User: The target is UPF0235 protein H0921_06575 from Gemmataceae.

Target sequence: MTTLTVHNHPEGVVVEIWVQPRAKQNAFLGIHDGKWRIALTAPAQQGRANAALMAFLAEWLHLRRSQIVLLRGQTHRHKTLLLRDVTENQLRQHLRSLFSEGE

Starting antibody Fv: VH: EVQLQQPGPVLVKPGPSVKISCKASGFTFDDTLIHWVKQSHGKSLEWIGLVELLSGNTYYNQQFKGKATLTVDTSSSTAYMDLNSLTSEDSAVYYCTRFVWLDVDNIVWGTGTTVTVSS VL: QIVLTQSPALMAASPGEKVTITCSVSSSSRILLFHWYQQKSETSPKPWIYGAFFPESGVPVRFSGSGSGTSYSLTISSMEAEDAATYYCQQFYGRRLTFGGGTKLEIK

A model of the two together, with the target as the first chain:
Amino acid sequence: MTTLTVHNHPEGVVVEIWVQPRAKQNAFLGIHDGKWRIALTAPAQQGRANAALMAFLAEWLHLRRSQIVLLRGQTHRHKTLLLRDVTENQLRQHLRSLFSEGE
Amino acid sequence: EVQLQQPGPVLVKPGPSVKISCKASGFTFDDTLIHWVKQSHGKSLEWIGLVELLSGNTYYNQQFKGKATLTVDTSSSTAYMDLNSLTSEDSAVYYCTRFVWLDVDNIVWGTGTTVTVSS
Amino acid sequence: QIVLTQSPALMAASPGEKVTITCSVSSSSRILLFHWYQQKSETSPKPWIYGAFFPESGVPVRFSGSGSGTSYSLTISSMEAEDAATYYCQQFYGRRLTFGGGTKLEIK
């Protein structure tokens, strides 16, 4: 298991997510206990949090909304998502490019 | 359990260099980063730079380029910082700290090394 | 360039008082790797609150983190003598660690 804690899937990669709702901003908070911690401004109501999560990930990771599939956690803060047509290596390289600024 | 062991206090004269070790135990070879931090007068914390443990690649704070050199010996799991051209302004506590990329669970600080440069 | 500004630089609190320490970040980010550290005299900084909100293992339940955007806080709901320490906020920006100036918290 890598530090990204994603899992291979025939259609892409699976990521485990913990949602922090009712935040003042949408943000990635790091990885804790094997889950991507994501703050969302959306209220705790599950339909709104799910839509906000998928919109945040699509924008932040430069994916189409159709690539992001909620597999589990419709009504829970712990969510399991499939990112279609993405490899772990591509995801890692994208995240590294976001963090490589500043030298 | 990860631990970062640093040497105890060092008293040196101005001019020469000092090399501070940071021996890691219990660490893994995944996305480990060793950062170095200067703490002056027991308060301000300044980032010096980092070394990527697997690649040996280094990245420096511009203010410390030319002052500090960061290296790693992967066979001994030890990172090093060499401070050259010592002056009294280099007197501080120096910490190494381990960070695994994006992971918030695995931050470990070294024991710290007090460097005193006496005129 | 990210600057973290902590406030206050020095404060004291009686046992049982609520304590709030603030940290302002010069700009916000969609990637918020933000932490609080506790440092007692003659020891290394100790990770205390990670991801802005989450106490480390062993941190008393009276400690909490909050905030958003450019403003973050560490709160002690009821001050105890053992909480006297210096607290630092810290953020990663790119490869760089950036620290606040620290808040020295004393017991009255």
């Amino acid at each position: 298991m890598t530090t990204l804690t994603v899992h291979n899937h025939p259609e892409g990669v699976v990521v485990e997510i913990w949602v922090q709702p009712r935040a003042k901003q949408n943000a990635f908070l790091g990885i804790h206990d094997g889950k991507w911690r994501i703050a969302l401004t959306a209220p705790a109501q599950q339909g709104r949090a799910n839509a906000a999560l998928m919109a945040f990930l699509a924008e932040w990771l430069h994916l189409r909304r159709s690539q992001i599939v909620l597999l589990r956690g419709q009504t829970h803060r712990h969510k399991t998502l499939l990112l279609r047509d993405v490899t772990e290596n591509q995801l890692r390289q994208h995240l590294r490019s976001l963090f490589s600024e500043g030298e | 359990e990860v631990q970062l062991q640093q040497p105890g206090p060092v008293l040196v004269k101005p001019g020469p260099s000092v090399k501070i070790s940071c021996k890691a135990s219990g660490f893994t070879f995944d996305d480990t980063l060793i950062h170095w931090v200067k703490q002056s007068h027991g308060k301000s914390l300044e980032w010096i730079g980092l070394v990527e443990l697997l690649s040996g690649n280094t990245y420096y704070n511009q203010q410390f380029k030319g002052k500090a050199t960061l290296t790693v010996d992967t066979s001994s799991s030890t990172a090093y910082m060499d401070l050259n051209s010592l002056t009294s302004e280099d007197s501080a506590v120096y910490y190494c700290t381990r960070f695994v990329w994006l992971d918030v669970d695995n931050i470990v600080w070294g024991t710290g090394t007090t460097v005193t440069v006496s005129s | 360039q990210i600057v973290l500004t902590q406030s206050p630089a020095l404060m004291a609190a009686s046992p049982g008082e609520k304590v709030t320490i603030t940290c302002s970040v010069s700009s916000s980010s969609r990637i918020l790797l933000f932490h609080w550290y506790q440092q007692k005299s003659e020891t290394s900084p100790k990770p205390w609150i990670y991801g802005a909100f989450f106490p480390e293992s062993g941190v008393p339940v009276r400690f909490s983190g909050s905030g958003s955007g450019t403003s973050y806080s560490l709160t002690i709901s009821s001050m105890e003598a053992e909480d006297a320490a210096t607290y630092y906020c810290q953020q990663f920006y790119g490869r760089r660690l950036t620290f606040g100036g620290g808040t020295k918290l004393e017991i009255k």

Reply: All structures and outcomes here are computed predictions, not laboratory measurements. Numbering is sequential along each chain; H: and L: mark the antibody's heavy and light chains, and target residues have no prefix.

User: The first step is L:Phe54→Gly, removing a CDR-L2 ring that rests on Leu29. What happens?

Reply: The modelled interface improves, and this becomes the reference. Glycine makes no steady contact, but other residues adjust. H:Glu52 gains a salt bridge with Arg96, L:Ser28 replaces L:Gly69 in hydrogen bonding to Gln25, and L:Leu33 moves from Phe99 to Phe28. Removing the ring may let the antibody settle more comfortably.

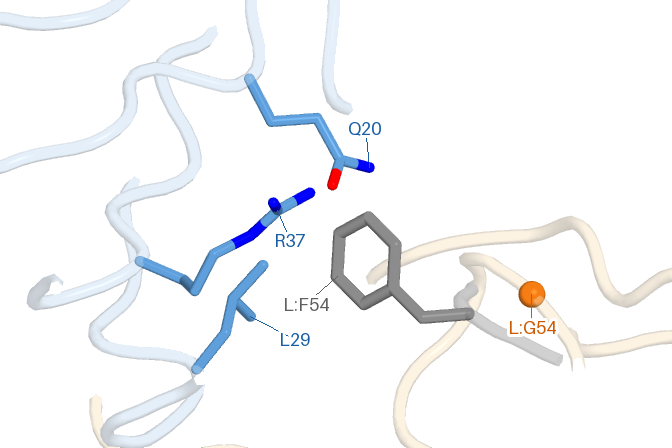
L:Phe54→Gly near Gln20, Leu29 and Arg37, with the old side chain gray, the new one orange and target residues blue. Each close-up shows one of several predicted models, with close polar atoms joined by dashes; the description keeps to bonds found in a majority of the models.

User: What about L:Arg30→Pro with L:Phe92→Ser? The CDR-L1 arginine has a backbone hydrogen bond with Phe28 and a salt bridge with Glu59; the CDR-L3 phenylalanine has no steady contact.

Reply: The pair is predicted to bind more tightly and becomes the reference. Proline keeps the backbone bond without the salt bridge, L:Ser92 stays off the target, and L:Ser28 releases Gln25. Proline may stiffen the loop in a useful shape, but neither mutation can take the credit alone.

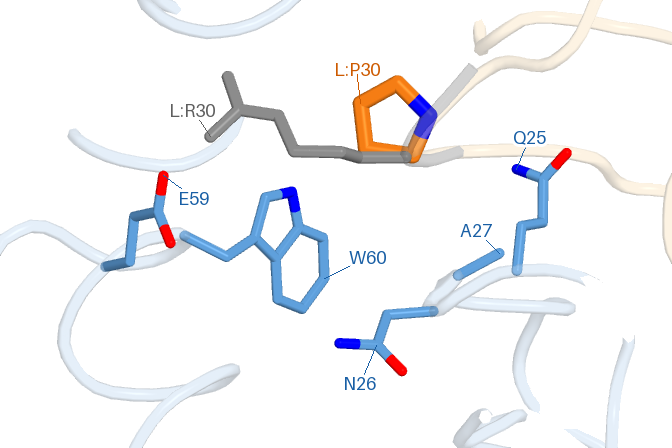
L:Arg30→Pro beside Gln25, Ala27, Glu59 and Trp60.

User: Next come H:Trp101→Glu and H:Leu102→Ala in CDR-H3. The tryptophan lies against Leu95, Arg96 and Phe99. The leucine touches Phe28 and Ile31, and hydrogen bonds backbone to backbone with the latter.

Reply: This is expected to be a much weaker binder, so the reference stays. No reliable pose emerges, leaving no new contacts to read. Trading large nonpolar side chains for a charge and a methyl group probably strips away a hydrophobic anchor.

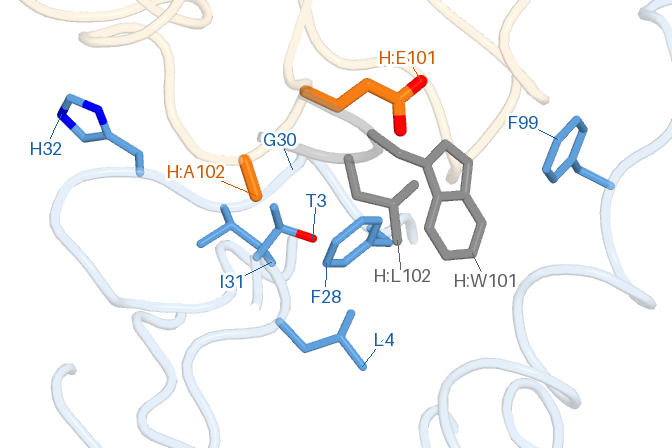
H:Trp101→Glu and H:Leu102→Ala laid onto the earlier design's pose, near Phe28, Ile31 and Phe99.

User: And L:Tyr93→Ser, where the CDR-L3 ring leans on Gly102?

Reply: Predicted binding is about the same, and tyrosine stays. Serine only grazes Phe99, so the ring's contact near the end of the target chain seems to contribute little.

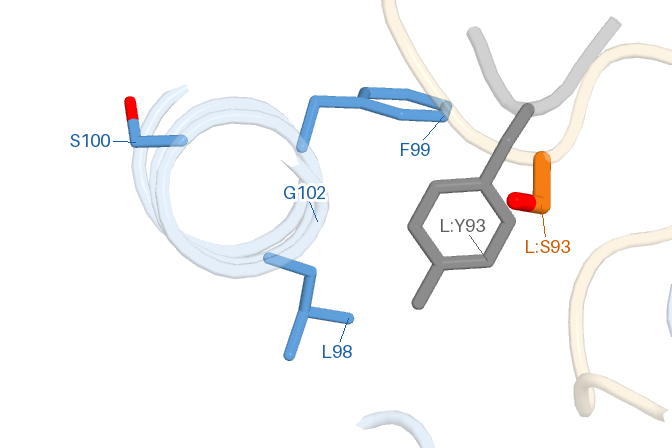
L:Tyr93→Ser near Leu98, Phe99 and Gly102.

User: H:Asp105 in CDR-H3 sits against His32, hydrogen bonding to it and to the backbone of Asp33. What does H:Asp105→Tyr do?

Reply: It is predicted to impair binding severely and is dropped. Tyrosine still touches His32, but the hydrogen bonds are gone. A short carboxylate can accept bonds close to the backbone, where a long aromatic side chain probably cannot substitute.

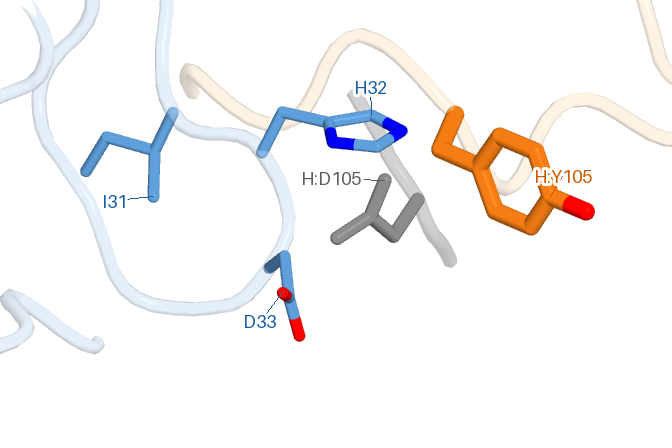
H:Asp105→Tyr beside Ile31, His32 and Asp33.

User: Now H:Phe29→Leu with H:Asp31→Phe, in CDR-H1. The phenylalanine contacts Met1 and Thr3. The aspartate touches and hydrogen bonds to Thr3, and forms salt bridges with Arg92 and Arg96.

Reply: The modelled interface deteriorates, and neither is kept. H:Leu29 has no steady contact, while H:Phe31 rests on Thr2 and Arg92. Losing the negative charge facing the helix's arginines is a plausible cause, though this step cannot separate the mutations.

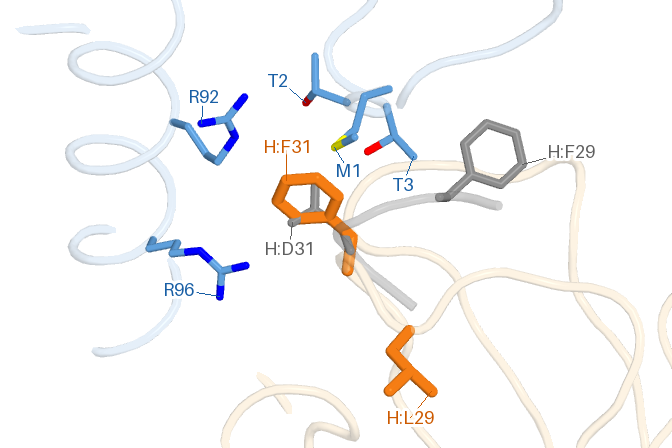
H:Phe29→Leu and H:Asp31→Phe near Met1, Thr3, Arg92 and Arg96.

User: How does L:Tyr93→Leu fare, again replacing the ring on Gly102?

Reply: The prediction is essentially unchanged, as is the reference. Like serine, leucine just brushes Phe99, so a nonpolar side chain offers no apparent advantage here.

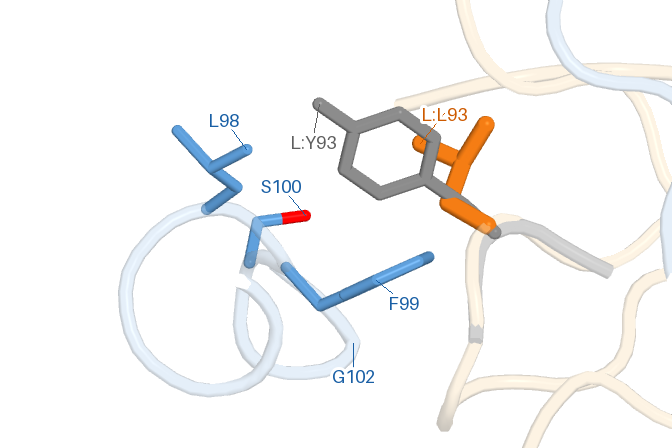
L:Tyr93→Leu near Leu98, Phe99 and Gly102.

User: H:Asp103 in CDR-H3 hardly reaches Thr3 and Ile31. What about H:Asp103→Tyr?

Reply: This is expected to be a stronger binder and becomes the reference. Tyrosine lies against Thr5 and Ile31 and hydrogen bonds to the backbone of Thr3, although H:Asp105 loses its bond to His32. The ring probably covers surface that aspartate left unused, while offering a hydroxyl to the target's N-terminal segment.

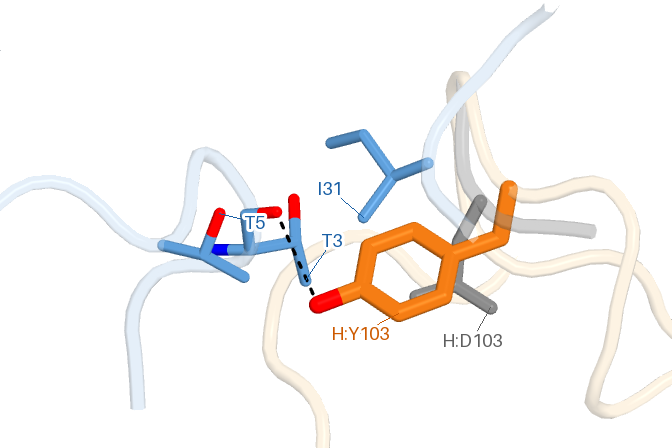
H:Asp103→Tyr beside Thr3, Thr5 and Ile31.

User: The next step combines L:Leu33→Tyr and L:Phe53→Asp. The CDR-L1 leucine touches Phe28 and Leu29; the CDR-L2 phenylalanine covers Gln20, Leu29 and Arg37.

Reply: The variant is predicted to bind more weakly and is set aside. L:Asp53 forms a salt bridge with Arg37, but L:Tyr33 has no steady contact. The backbone bonds from L:Ser29 to Gln25 and L:Leu32 to Phe28 also disappear. The new charge pair apparently cannot repay the lost packing and backbone pairing.

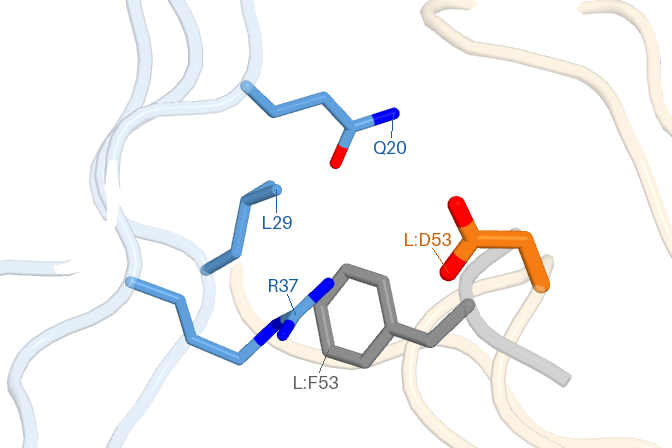
L:Phe53→Asp beside Gln20, Leu29 and Arg37.

User: What about H:Asp30→His with L:Tyr93→His? The CDR-H1 aspartate shares a backbone hydrogen bond with Met1, and the tyrosine still meets Gly102.

Reply: Predicted binding holds level, and the reference stands. H:His30 skims Arg92, L:His93 skims Phe99 and Glu103, and L:Leu32 picks up Gln25 and Ala27. The lost contacts lie near the target's chain ends, which may be too mobile to contribute much.

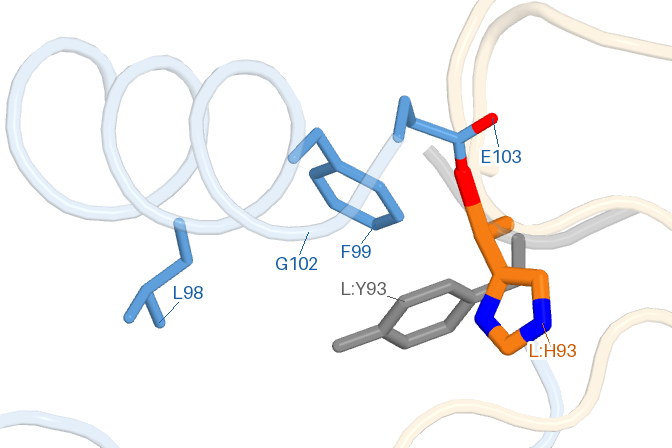
L:Tyr93→His near Phe99, Gly102 and Glu103.

User: H:Tyr59 in CDR-H2 has no steady target contact. What does H:Tyr59→Arg do?

Reply: It is predicted to impair binding, so tyrosine remains. Arginine reaches Glu103 and forms a salt bridge, while H:Tyr103 gains a bond to Thr5 and L:Ser68 meets Ala23. However, L:Leu33 leaves Leu29 and L:Tyr50 loses its hydrogen bond to His32. An exposed salt bridge at the target's tail may be worth less than those contacts along the strand.

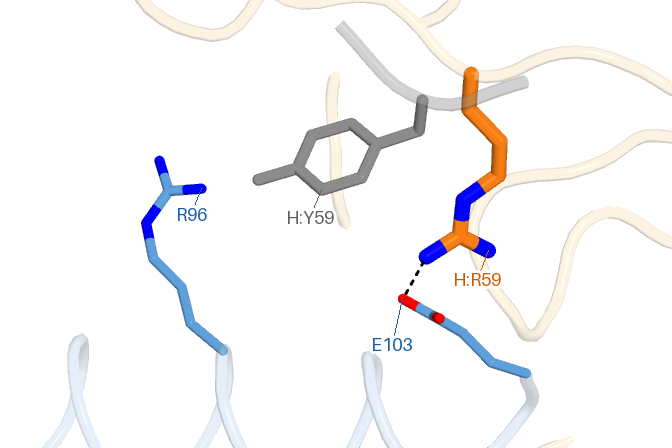
H:Tyr59→Arg near Arg96 and Glu103.

User: And L:Leu32→Asp with L:Phe53→Tyr? The CDR-L1 leucine hydrogen bonds backbone to backbone with Phe28, and the phenylalanine touches Gln20, Leu29 and Arg37.

Reply: This is expected to be a weaker binder and is not carried forward. L:Asp32 retains only a faint touch on Phe28, L:Tyr53 keeps Gln20 and Leu29 but not Arg37, and L:Ser29 releases Gln25. New contacts from L:Pro30 to Phe56 and L:Tyr93 to Gly102's backbone do not compensate. The charge may unsettle CDR-L1's backbone pairing, though its effect is not isolated.

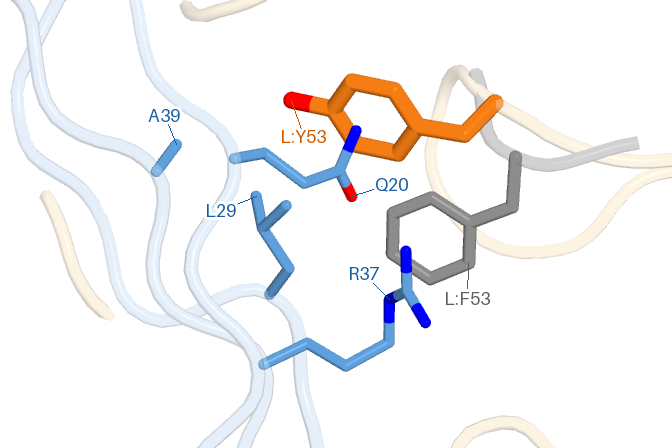
L:Phe53→Tyr near Gln20, Leu29, Arg37 and Ala39.

User: L:Arg95 in CDR-L3 hydrogen bonds to Ser100 and holds Glu103 through packing, a backbone bond and a salt bridge. It also sits near the like-charged Arg96. What about L:Arg95→Lys?

Reply: The modelled interface is about as good as before, and arginine stays. Lysine remains near Arg96 but loses the other contacts, while L:Leu32 gains Gln25 and Ala27. The network around the target's tail appears dispensable.

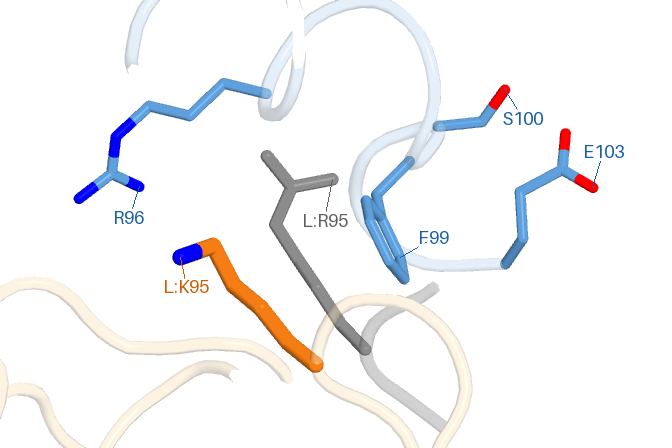
L:Arg95→Lys near Arg96, Ser100 and Glu103.

User: Now H:Phe29→Leu alone. In the current reference, this phenylalanine has no steady target contact.

Reply: Predicted binding is similar, and the mutation is not adopted. Leucine also stays off the target. That points to H:Asp31→Phe as the likelier cause of the earlier pair's decline, although the reference has changed since.

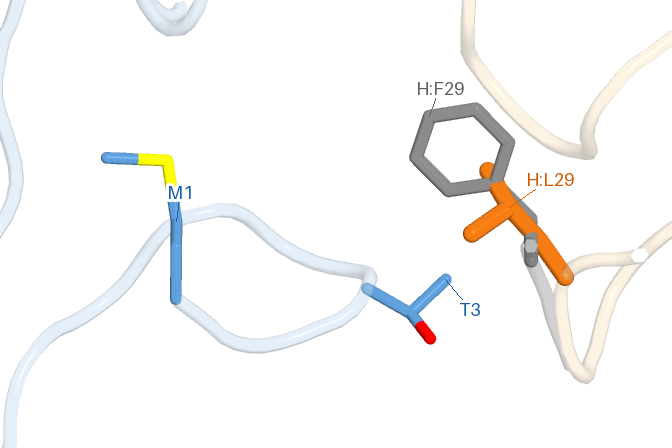
H:Phe29→Leu near Met1 and Thr3.

User: What about L:Phe53→Leu, replacing the ring on Gln20, Leu29 and Arg37?

Reply: No real change in binding is predicted, so the reference holds. Leucine keeps only Arg37, while L:Leu32 adds Gln25 and Ala27. The ring seems optional, which hints that the CDR-L1 mutations hurt the earlier pairs, though aspartate and tyrosine are untested here alone.

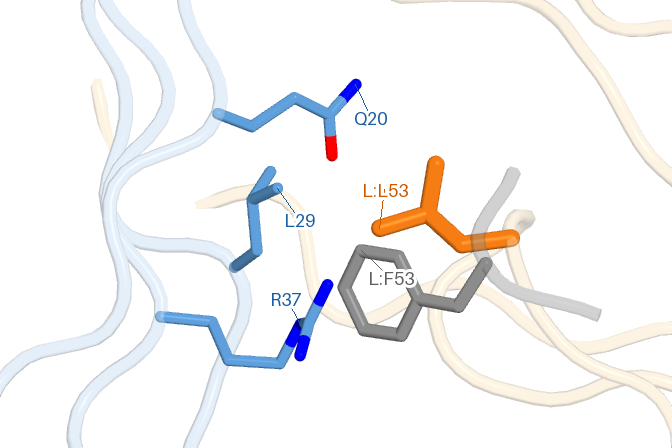
L:Phe53→Leu beside Gln20, Leu29 and Arg37.

User: And L:Arg95→Thr, at the arginine that engages Ser100 and Glu103 close to Arg96?

Reply: The prediction again comes out level, and arginine is retained. Threonine merely grazes Glu101. Relief from repulsion by Arg96 could offset the lost bonds, but lysine is equally tolerated, so the position more likely matters little.

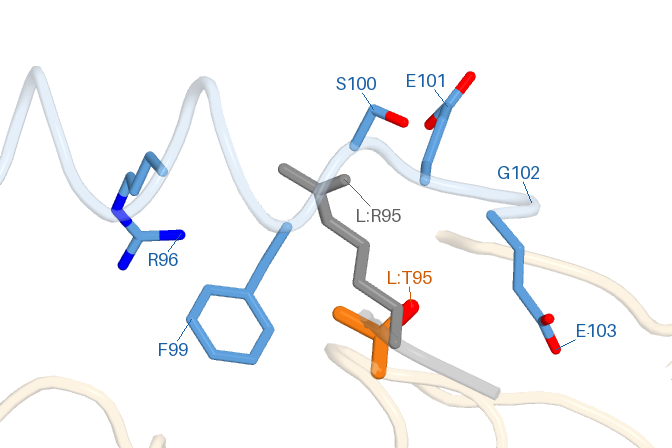
L:Arg95→Thr near Arg96, Ser100, Glu101 and Glu103.

User: Next are L:Ser29→Ile and L:Gly94→Leu. The CDR-L1 serine's backbone hydrogen bonds to Gln25, and the CDR-L3 glycine lightly touches Phe99 and Glu103.

Reply: The modelled interface deteriorates sharply, and both are discarded. The pose shifts, leaving L:Ile29 without steady contact and L:Leu94 skimming Ser100 to Gly102. L:Pro30 loses its backbone bond with Phe28, and L:Ile31 leaves Trp60 and Phe99. L:Leu32 now meets Leu29 and Gly30, and H:Asp31 meets Thr2. Added bulk at either position may push CDR-L1 out of place.

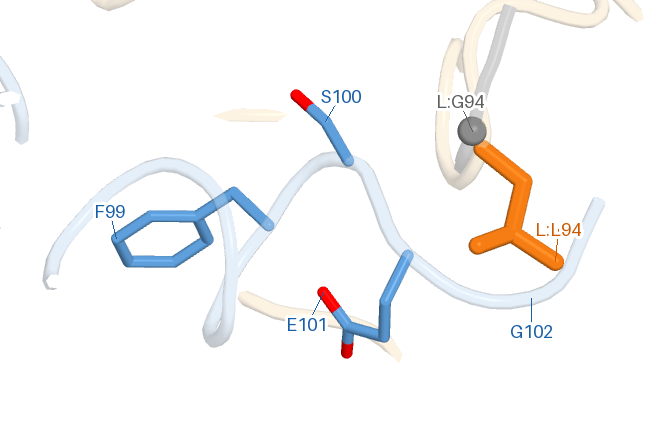
L:Gly94→Leu near Phe99, Ser100, Glu101 and Gly102, with the old binder laid onto the new pose.

User: H:Leu102 nestles among Phe28, Ile31 and Phe99, with a backbone bond to Ile31. What does H:Leu102→Tyr do?

Reply: It is predicted to bind far more weakly, so leucine stays. Tyrosine keeps those contacts and adds Leu4, Leu95 and Arg96, with further gains for H:Tyr103 and L:Leu32. But H:Trp101 loses Leu95 and L:Leu33 loses Phe28. The larger ring probably crowds its neighbors and puts a hydroxyl into a nonpolar pocket, so more contact need not mean a better fit.

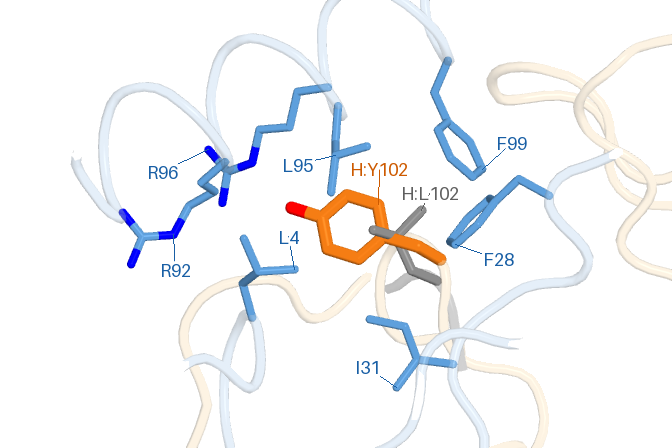
H:Leu102→Tyr among Leu4, Phe28, Ile31, Leu95, Arg96 and Phe99.

User: Which design is best overall?

Reply: The reference carrying L:Phe54→Gly, L:Arg30→Pro, L:Phe92→Ser and H:Asp103→Tyr. It is expected to be a much stronger binder than the starting antibody, and its interface is modelled with confidence.

Final sequence: VH: EVQLQQPGPVLVKPGPSVKISCKASGFTFDDTLIHWVKQSHGKSLEWIGLVELLSGNTYYNQQFKGKATLTVDTSSSTAYMDLNSLTSEDSAVYYCTRFVWLYVDNIVWGTGTTVTVSS VL: QIVLTQSPALMAASPGEKVTITCSVSSSSPILLFHWYQQKSETSPKPWIYGAFGPESGVPVRFSGSGSGTSYSLTISSMEAEDAATYYCQQSYGRRLTFGGGTKLEIK

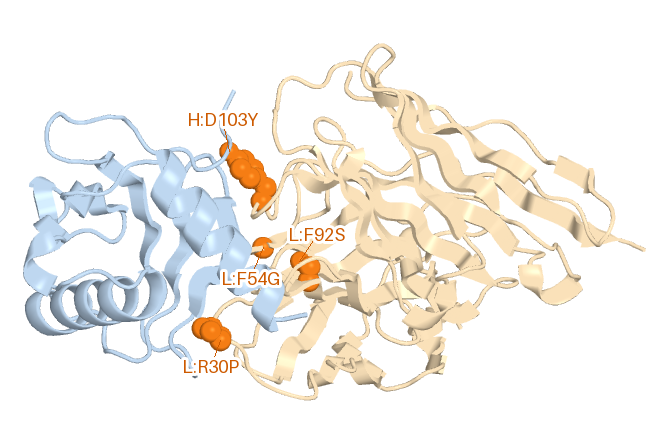
The final complex, with the target pale blue, the binder pale orange and side chains that differ from the start as orange spheres.

User: So what does this target want from a binder?

Reply: The predictions favor nonpolar packing between the Phe28–His32 strand and the Leu95–Phe99 stretch of helix, supported by backbone hydrogen bonds. CDR-H3 supplies a large aromatic at H:Trp101, a medium aliphatic at H:Leu102, and a ring with a hydroxyl at H:Tyr103. H:Leu102 and H:Val104 pair with Ile31's backbone. CDR-L1 pairs with Phe28 through L:Pro30 and L:Leu32, while L:Ile31 covers Trp60 and Phe99 and L:Leu33 covers Phe28 and Leu29.

Around that core, the models favor short acidic side chains at H:Asp105, by His32 and Asp33, and at H:Asp31, facing Arg92, with H:Glu52 meeting Arg96. Glycine is preferred to phenylalanine at L:54. H:29, L:53, L:93 and L:95 tolerate the single substitutions tried.

The predictions argue against stripping the hydrophobic tip of CDR-H3, putting tyrosine at H:102 or H:105, disturbing CDR-L1's backbone pairing, or trading contacts along the strand for exposed salt bridges.